Scientist: The target is ketopantoate hydroxymethyltransferase from Paenibacillus: MDQEILNDLALHLNSRITKVVLNGVYEITDFIVKEVTASTVVLNFLIPADDVSLVTLIEVKGDNLRISSKPVNVPITSDNLMLETFDITEVTN

The starting binder is a nanobody: QLQLVESGGGLVQPGGSLRLSCEASGFIYKIYLTGWYRQAPGKQRELVAFISDPGKIYYADSVKGRFTISRDNAKNTVYLQMNSLRPEDTAIYYCATNATSSGDPKDFKLYWGKGTPVTVSS

In silico complex, binder last:
């Protein structure tokens, strides 16, 4: 599969992402970085310590779409800069 | 490989000023964001300020109005101007960059410098 089509798939995935949801309730829509490089979607976002003290679930979502769901255990004692990536690769056997 | 070198730390009196520099060198494919973190003894490392590639700037509440982050793209250098320093600002200051350092797009990560110590004491 050509790198061009893997890039197109990553661009499509990035276009479907609209927010990150923490603990099922706290929504982040203002991304610091939301880009595609080659076949990887790169997300950076800020978790404000004033609003969240412990993150137990990170969901990446679109409109009526769950893209990923990751249980975590991250205490937030000061504003925290998070990185999430989605890499689209061909699996061959 | 991407390398970050901090400089400009030292001993300063309360109310004084220091300017920290973070120079990025080596193989740099793309820098998305550069930030300053600090860690006092026995404390967790905390985000102080960042500047993103399009120029979005953030300051922690504890430093707003006293610290200024800026960037010189020609030198691949990010600065932190620290004014009105307080004893509570005493820490090791680390530069960190969210970047890729090669043509491999999977090489996204947060790169760290070795740190530069800042002591604010009378």
């Amino acid at each position: 599969m050509d790198q061009e089509i893997l890039n197109d798939l990553a661009l499509h995935l990035n276009s479907r992402i609209t927010k990150v949801v923490l603990n099922g309730v706290y929504e982040i829509t203002d991304f610091i970085v939301k880009e595609v490089t080659a076949s990887t979607v790169v997300l950076n976002f800020l978790i404000p310590a004033d609003d969240v003290s412990l993150v137990t679930l990170i969901e990446v979502k679109g409109d009526n779409l769950r893209i990923s769901s990751k249980p975590v255990n991250v205490p937030i004692t000061s504003d925290n800069l998070m990185l999430e990536t989605f890499d689209i690769t061909e699996v061959t056997n | 490989q991407l390398q970050l070198v901090e400089s400009g730390g030292g001993l300063v009196q309360p109310g004084g000023s220091l300017r920290l520099s973070c120079e990025a060198s080596g193989f740099i494919y793309k820098i998305y964001l550069t930030g300053w973190y600090r860690q006092a003894p026995g404390k967790q490392r905390e985000l102080v300020a960042f500047i993103s590639d399009p120029g979005k700037i953030y300051y922690a509440d504890s430093v707003k109005g006293r610290f200024t982050i800026s960037r010189d793209n020609a030198k691949n250098t990010v600065y932190l101007q620290m004014n009105s320093l307080r004893p509570e600002d005493t820490a090791i200051y680390y530069c960190a960059t969210n970047a890729t350092s090669s043509g491999d797009p999977k090489d996204f990560k947060l790169y760290w410098g070795k740190g530069t110590p800042v002591t604010v004491s009378s």

Where do they meet?

Colleague: Mostly along the target's strands, where hydrophobic Ile32, Val42 and Leu81 lie among polar residues such as Thr37 and Asn44 and acidic ones such as Glu35. Numbering is sequential along each chain, not an antibody scheme. The structures and binding effects, however believable, are computed rather than measured.

Scientist: The first step is p.Leu33Val, in CDR1, where the binder's leucine rests against target Leu81. What happens?

Colleague: The predicted effect is positive, and this becomes the working design. Valine keeps that contact, so its shorter, branched shape may simply fit better.

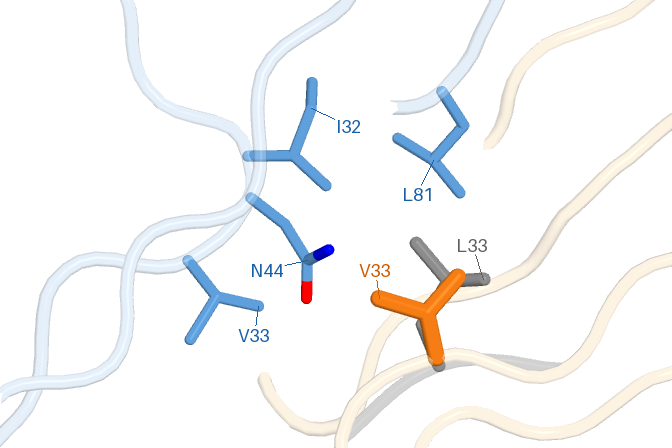
Binder p.Leu33Val beside target Ile32, Val33, Asn44 and Leu81, with the old side chain gray, the new orange and target residues blue. Only one of the repeated predictions is pictured each time, with dashes for its possible hydrogen bonds; the discussion ignores those that don't recur across predictions.

Scientist: And p.Phe50Glu, replacing a CDR2 ring that lies against target Ile32 and Leu81?

Colleague: Predicted affinity is far lower. No reliable binding pose emerges, probably because burying a charge against hydrophobic side chains is costly.

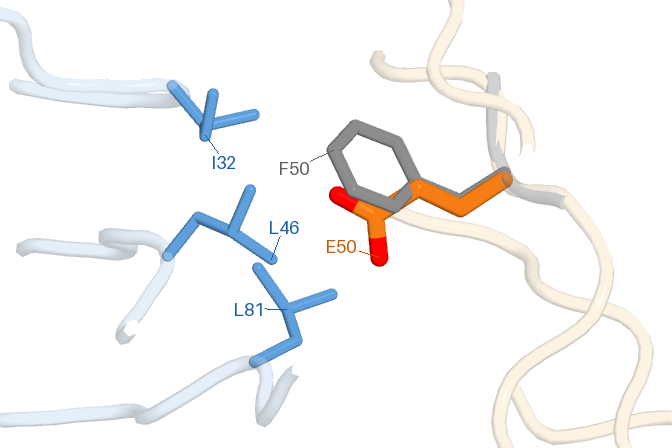
Binder p.Phe50Glu, overlaid on the earlier pose, with target Ile32, Leu46 and Leu81.

Scientist: Next, p.Tyr32Thr with p.Ser52Asp. The CDR1 tyrosine contacts target Val33 and Val42 and hydrogen-bonds to Thr37; the CDR2 serine grazes target Ile32.

Colleague: The pair underperforms badly in silico, without a dependable pose. Losing the ring, putting a charge near isoleucine, or both could be responsible.

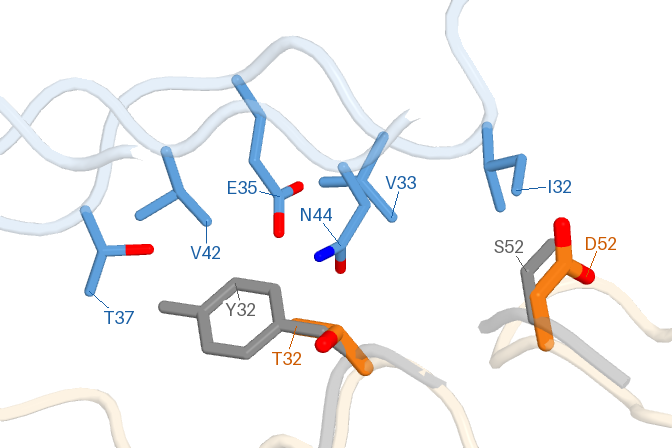
Binder p.Tyr32Thr and p.Ser52Asp with target Ile32, Val33, Glu35, Thr37, Val42 and Asn44.

Scientist: What about p.Tyr32Ser with p.Ser52Ile, starting from those same contacts?

Colleague: It is far inferior by the score, and again the placement is uncertain. Both pairs remove the tyrosine, which suggests it matters, though neither isolates it.

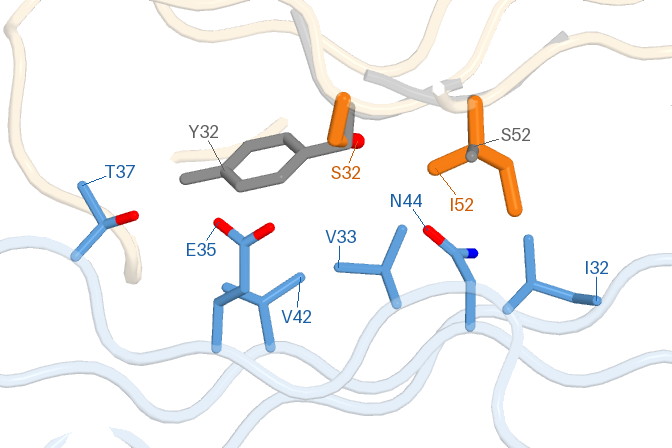
Binder p.Tyr32Ser and p.Ser52Ile, overlaid on the earlier pose, with target Ile32, Val33, Glu35, Thr37, Val42 and Asn44.

Scientist: How does p.Val33Gln fare, replacing the binder valine that touches target Leu81?

Colleague: The predicted effect is strongly negative. No convincing complex forms; perhaps a side chain both long and polar cannot be accommodated there.

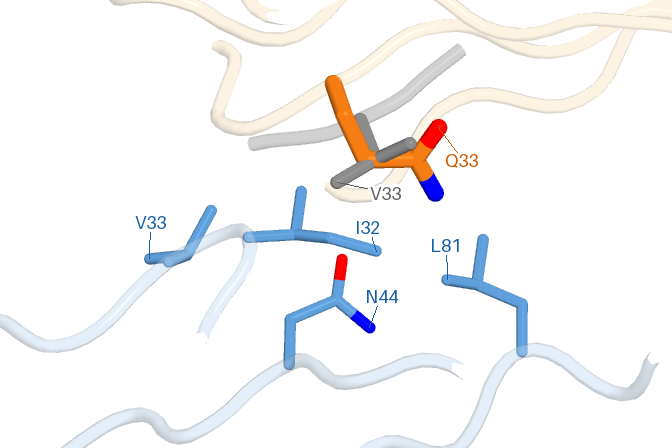
Binder p.Val33Gln with target Ile32, Val33, Asn44 and Leu81.

Scientist: Now p.Tyr32Arg with p.Phe108Ile. The tyrosine meets target Val33, Thr37 and Val42, while the CDR3 phenylalanine covers target Thr37, Thr40, Val42 and Thr85.

Colleague: Predicted affinity is about unchanged, so the working design stays. Arginine finds no lasting partner, and isoleucine touches only target Val42. The contacts don't explain why so much loss is tolerated.

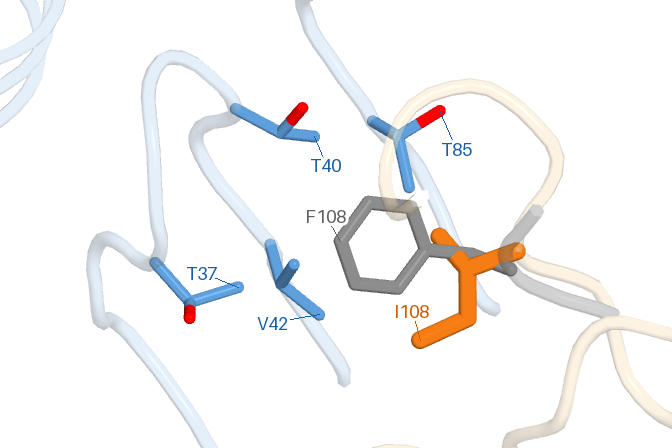
Binder p.Phe108Ile with target Thr37, Thr40, Val42 and Thr85.

Scientist: Suppose p.Phe108Ile comes instead with p.Val33Thr, at the position beside target Leu81?

Colleague: That combination outperforms the working design in silico, and both changes are kept. Threonine retains target Leu81 and adds a hydrogen bond to Asn44, while isoleucine meets target Thr40, Val42 and Leu83. A hydroxyl on a valine-sized side chain plausibly helps, but this step cannot divide the credit.

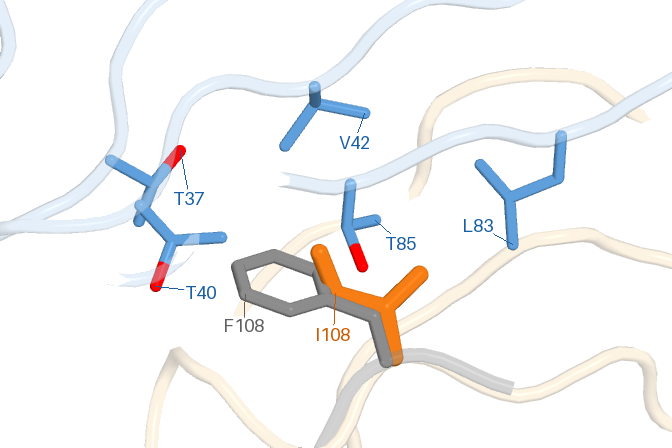
Binder p.Phe108Ile with target Thr37, Thr40, Val42, Leu83 and Thr85.

Scientist: Then p.Asn98Phe and p.Thr100Ser, in CDR3? The asparagine hydrogen-bonds to target Asn44; the threonine has no stable contact.

Colleague: The variant is superior by the score, and both carry forward. Phenylalanine lies across target Asn44, Leu81 and Leu83, serine stays unengaged, and binder Thr33 loses target Leu81. Covering the leucines is the likeliest benefit, though the changes are not separated.

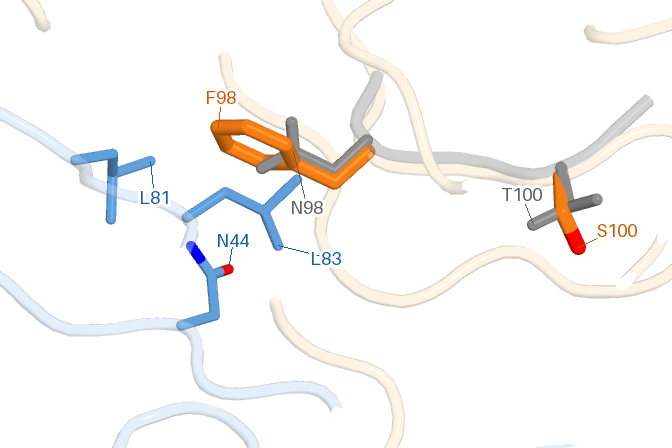
Binder p.Asn98Phe and p.Thr100Ser with target Asn44, Leu81 and Leu83.

Scientist: What does p.Thr33Val do, given the threonine's hydrogen bond to target Asn44?

Colleague: Predicted affinity is much lower. Valine touches target Asn44 and Leu81 but cannot make that bond, and binder Phe98 loses its contact with Asn44. Since valine and threonine are similar in shape, the hydroxyl appears important here.

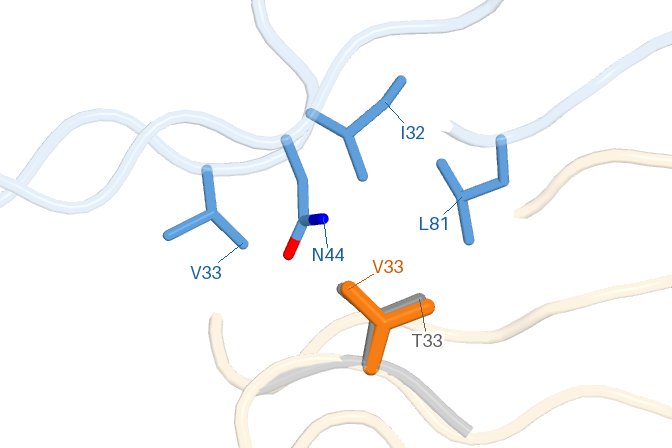
Binder p.Thr33Val with target Ile32, Val33, Asn44 and Leu81.

Scientist: Consider p.Tyr29Lys with p.Pro105Asn. The CDR1 tyrosine leans on target Thr37, which the CDR3 proline only brushes.

Colleague: Together they underperform in silico. Asparagine reaches target Ala38, but lysine holds nothing steadily. The new contact may not repay the loss of the ring.

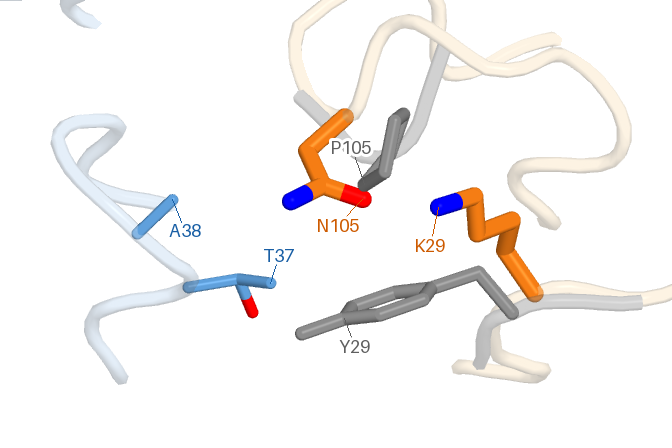
Binder p.Pro105Asn and p.Tyr29Lys with target Thr37 and Ala38.

Scientist: And p.Phe98Thr with p.Lys106Arg? The ring spans target Asn44, Leu81 and Leu83; the CDR3 lysine forms a salt bridge with target Asp87.

Colleague: Here the predicted effect is negative. Threonine keeps only target Leu83, and arginine touches Asp87 without the bridge. Binder Thr33 regains target Leu81, while binder Tyr32 loses target Glu35. Reduced hydrophobic cover or the missing charge pair could each account for it.

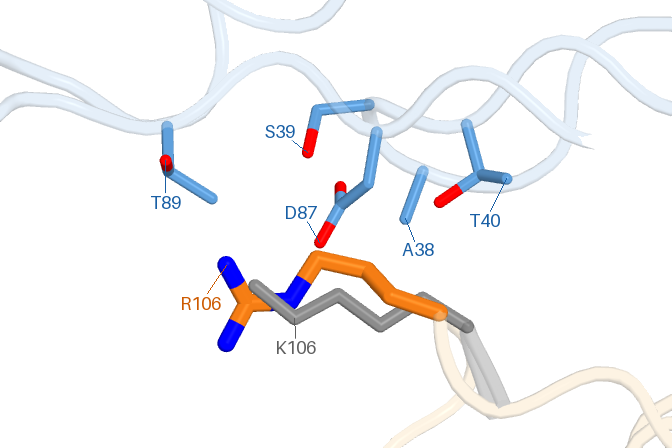
Binder p.Lys106Arg with target Ala38, Ser39, Thr40, Asp87 and Thr89.

Scientist: Another step pairs p.Tyr29Lys with p.Lys106Tyr, at the residues meeting target Thr37 and Asp87 respectively.

Colleague: By the score, it is far inferior. The new lysine has no steady partner, and the new tyrosine sits against target Asp87 with no charge to offer. The two losses may add up.

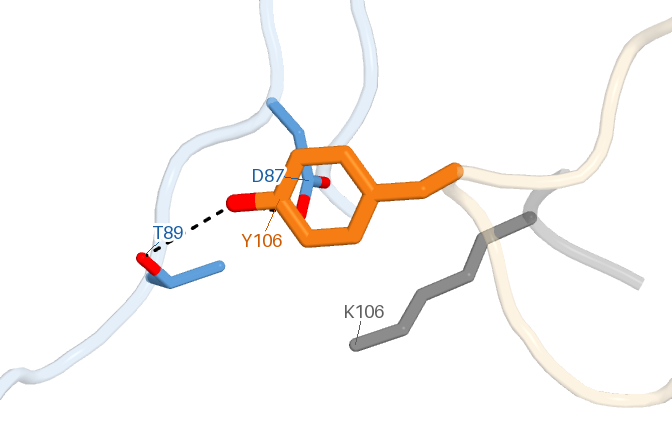
Binder p.Lys106Tyr, with the old binder overlaid on the new pose, beside target Asp87 and Thr89.

Scientist: What of p.Thr34Met, at a CDR1 position with no persistent target contact?

Colleague: Predicted affinity is lower. Methionine makes no stable contact either, although binder Ser52 gains a hydrogen bond to the backbone of target Ile32. The contacts leave this result unexplained.

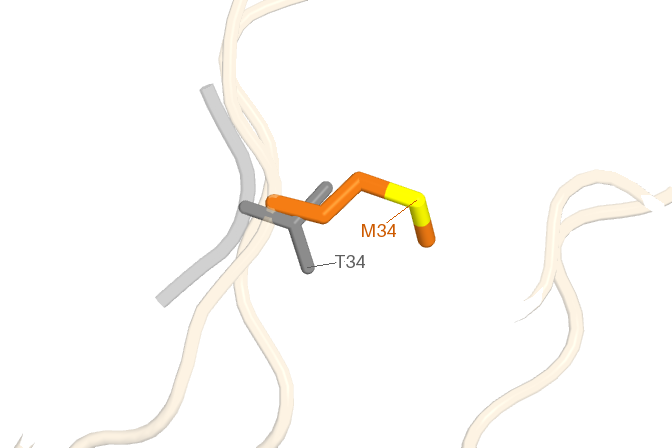
Binder p.Thr34Met, with no target residue near enough to draw.

Scientist: Now p.Thr33Leu with p.Lys106Arg, where the old residues bond to target Asn44 and Asp87 respectively.

Colleague: This underperforms severely in silico, with no trustworthy pose. The earlier variant carrying that arginine keeps its pose, so suspicion falls more on leucine, which is bulkier than threonine and lacks its hydroxyl.

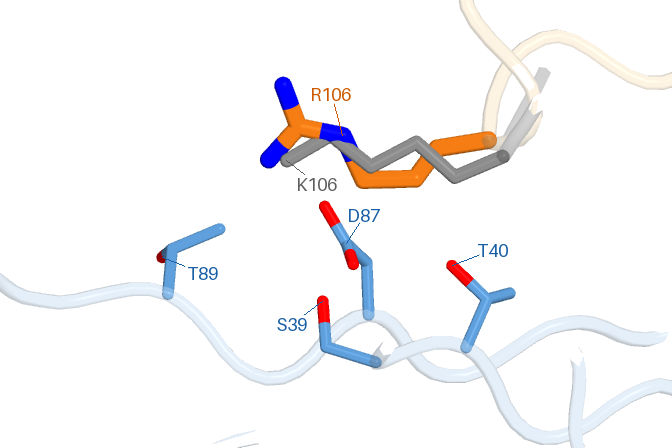
Binder p.Lys106Arg with target Ser39, Thr40, Asp87 and Thr89.

Scientist: How about p.Pro54Gly with p.Leu110Gln? The CDR2 proline skims target Ile32 and Val33; the CDR3 leucine has no regular partner on the target.

Colleague: Predicted affinity is higher, and both join the working design. Neither new residue engages the target steadily, but binder Thr33 recovers target Leu81. Glycine might let the loop settle, or glutamine might suit an exposed position; the contacts cannot decide.

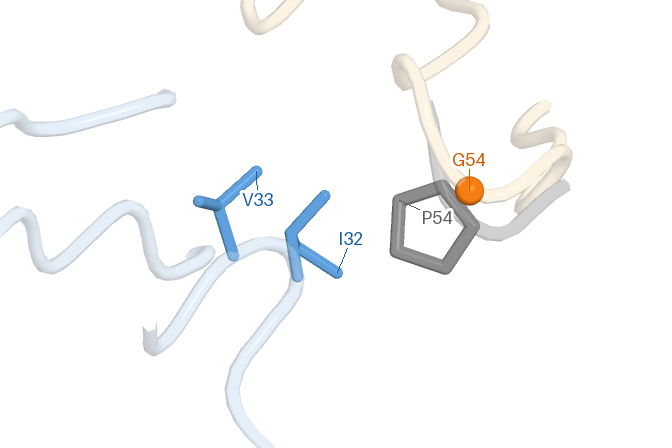
Binder p.Pro54Gly with target Ile32 and Val33.

Scientist: Take p.Ser52Phe with p.Ile108Tyr. The serine lightly touches target Ile32 and Val33, and the isoleucine nestles among target Thr40, Val42, Leu83 and Thr85.

Colleague: The predicted effect is sharply negative, and the binder has no well-defined placement. Both changes add bulk, so crowding at either site is plausible.

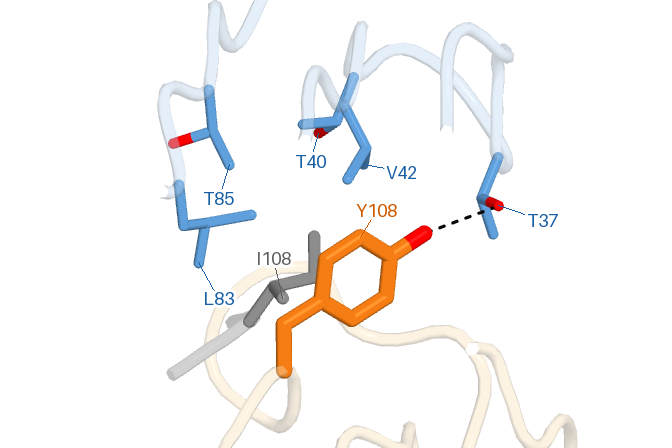
Binder p.Ile108Tyr with target Thr37, Thr40, Val42, Leu83 and Thr85.

Scientist: And p.Phe50Met with p.Pro105Leu? The phenylalanine contacts target Ile32 and Leu81; the proline just reaches target Thr37 and Ala38.

Colleague: The pair is roughly level by the score and is not adopted. Methionine keeps only target Ile32, leucine has no steady contact, and binder Thr33 loses target Leu81. Unlike glutamate, methionine may preserve enough hydrophobic character.

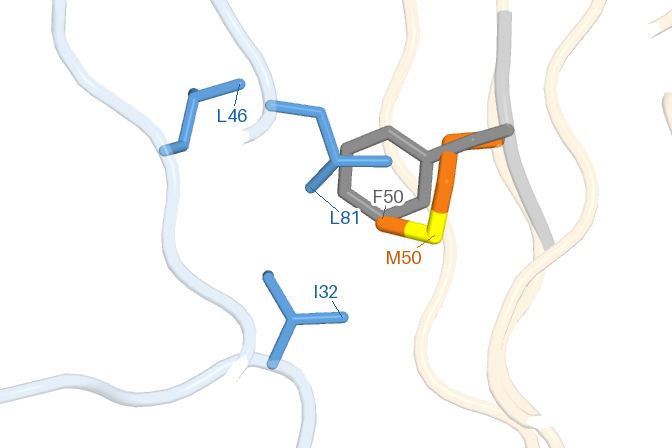
Binder p.Phe50Met with target Ile32, Leu46 and Leu81.

Scientist: Which design comes out best overall?

Colleague: The one carrying p.Leu33Thr, p.Pro54Gly, p.Asn98Phe, p.Thr100Ser, p.Phe108Ile and p.Leu110Gln relative to the start. Its predicted affinity is far higher than the starting nanobody's, and its interface is modelled with confidence.

Its sequence is: QLQLVESGGGLVQPGGSLRLSCEASGFIYKIYTTGWYRQAPGKQRELVAFISDGGKIYYADSVKGRFTISRDNAKNTVYLQMNSLRPEDTAIYYCATFASSSGDPKDIKQYWGKGTPVTVSS

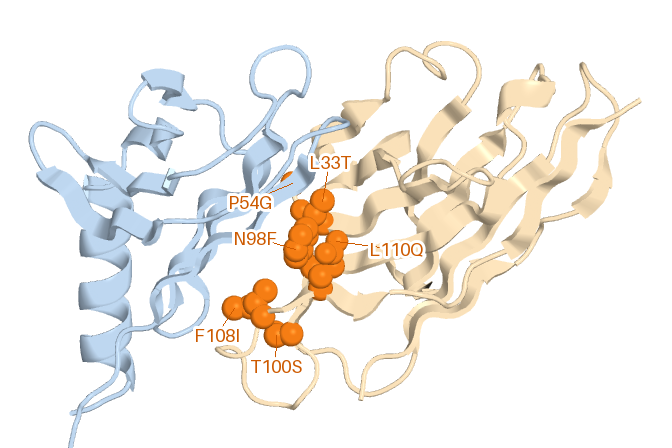
The final complex, with the target pale blue, the binder pale orange and side chains that differ from the start as orange spheres.

Scientist: So what does this target want from a binder?

Colleague: The predictions favor hydrophobic cover over its strands, combined with well-placed polar groups. The clearest preference is at binder position 33, for a small, branched threonine whose hydroxyl reaches target Asn44. Binder position 50 suits a hydrophobic side chain against target Ile32. Paired changes also support an aromatic ring at binder 98 over target Leu81 and Leu83, and isoleucine at 108 against target Val42 and its neighbors.

Around that core, the favored design keeps binder Tyr29 and Tyr32 on target Thr37, although one variant tolerates arginine at 32. Binder Lys106 stays beside target Asp87, ending with a hydrogen bond to target Ser39 rather than the salt bridge. Binder Lys30 and Lys56 pair with target Glu35 and Asp30, and binder Gln44 and Tyr58 hydrogen-bond to target Thr77 and Asp79, but no step tests these.

The predictions argue against glutamate at binder 50, methionine at 34, and a long side chain or a missing hydroxyl at 33. More tentatively, since the changes come in pairs, they disfavor small residues at 32, lysine at 29, and bulk or negative charge at 52.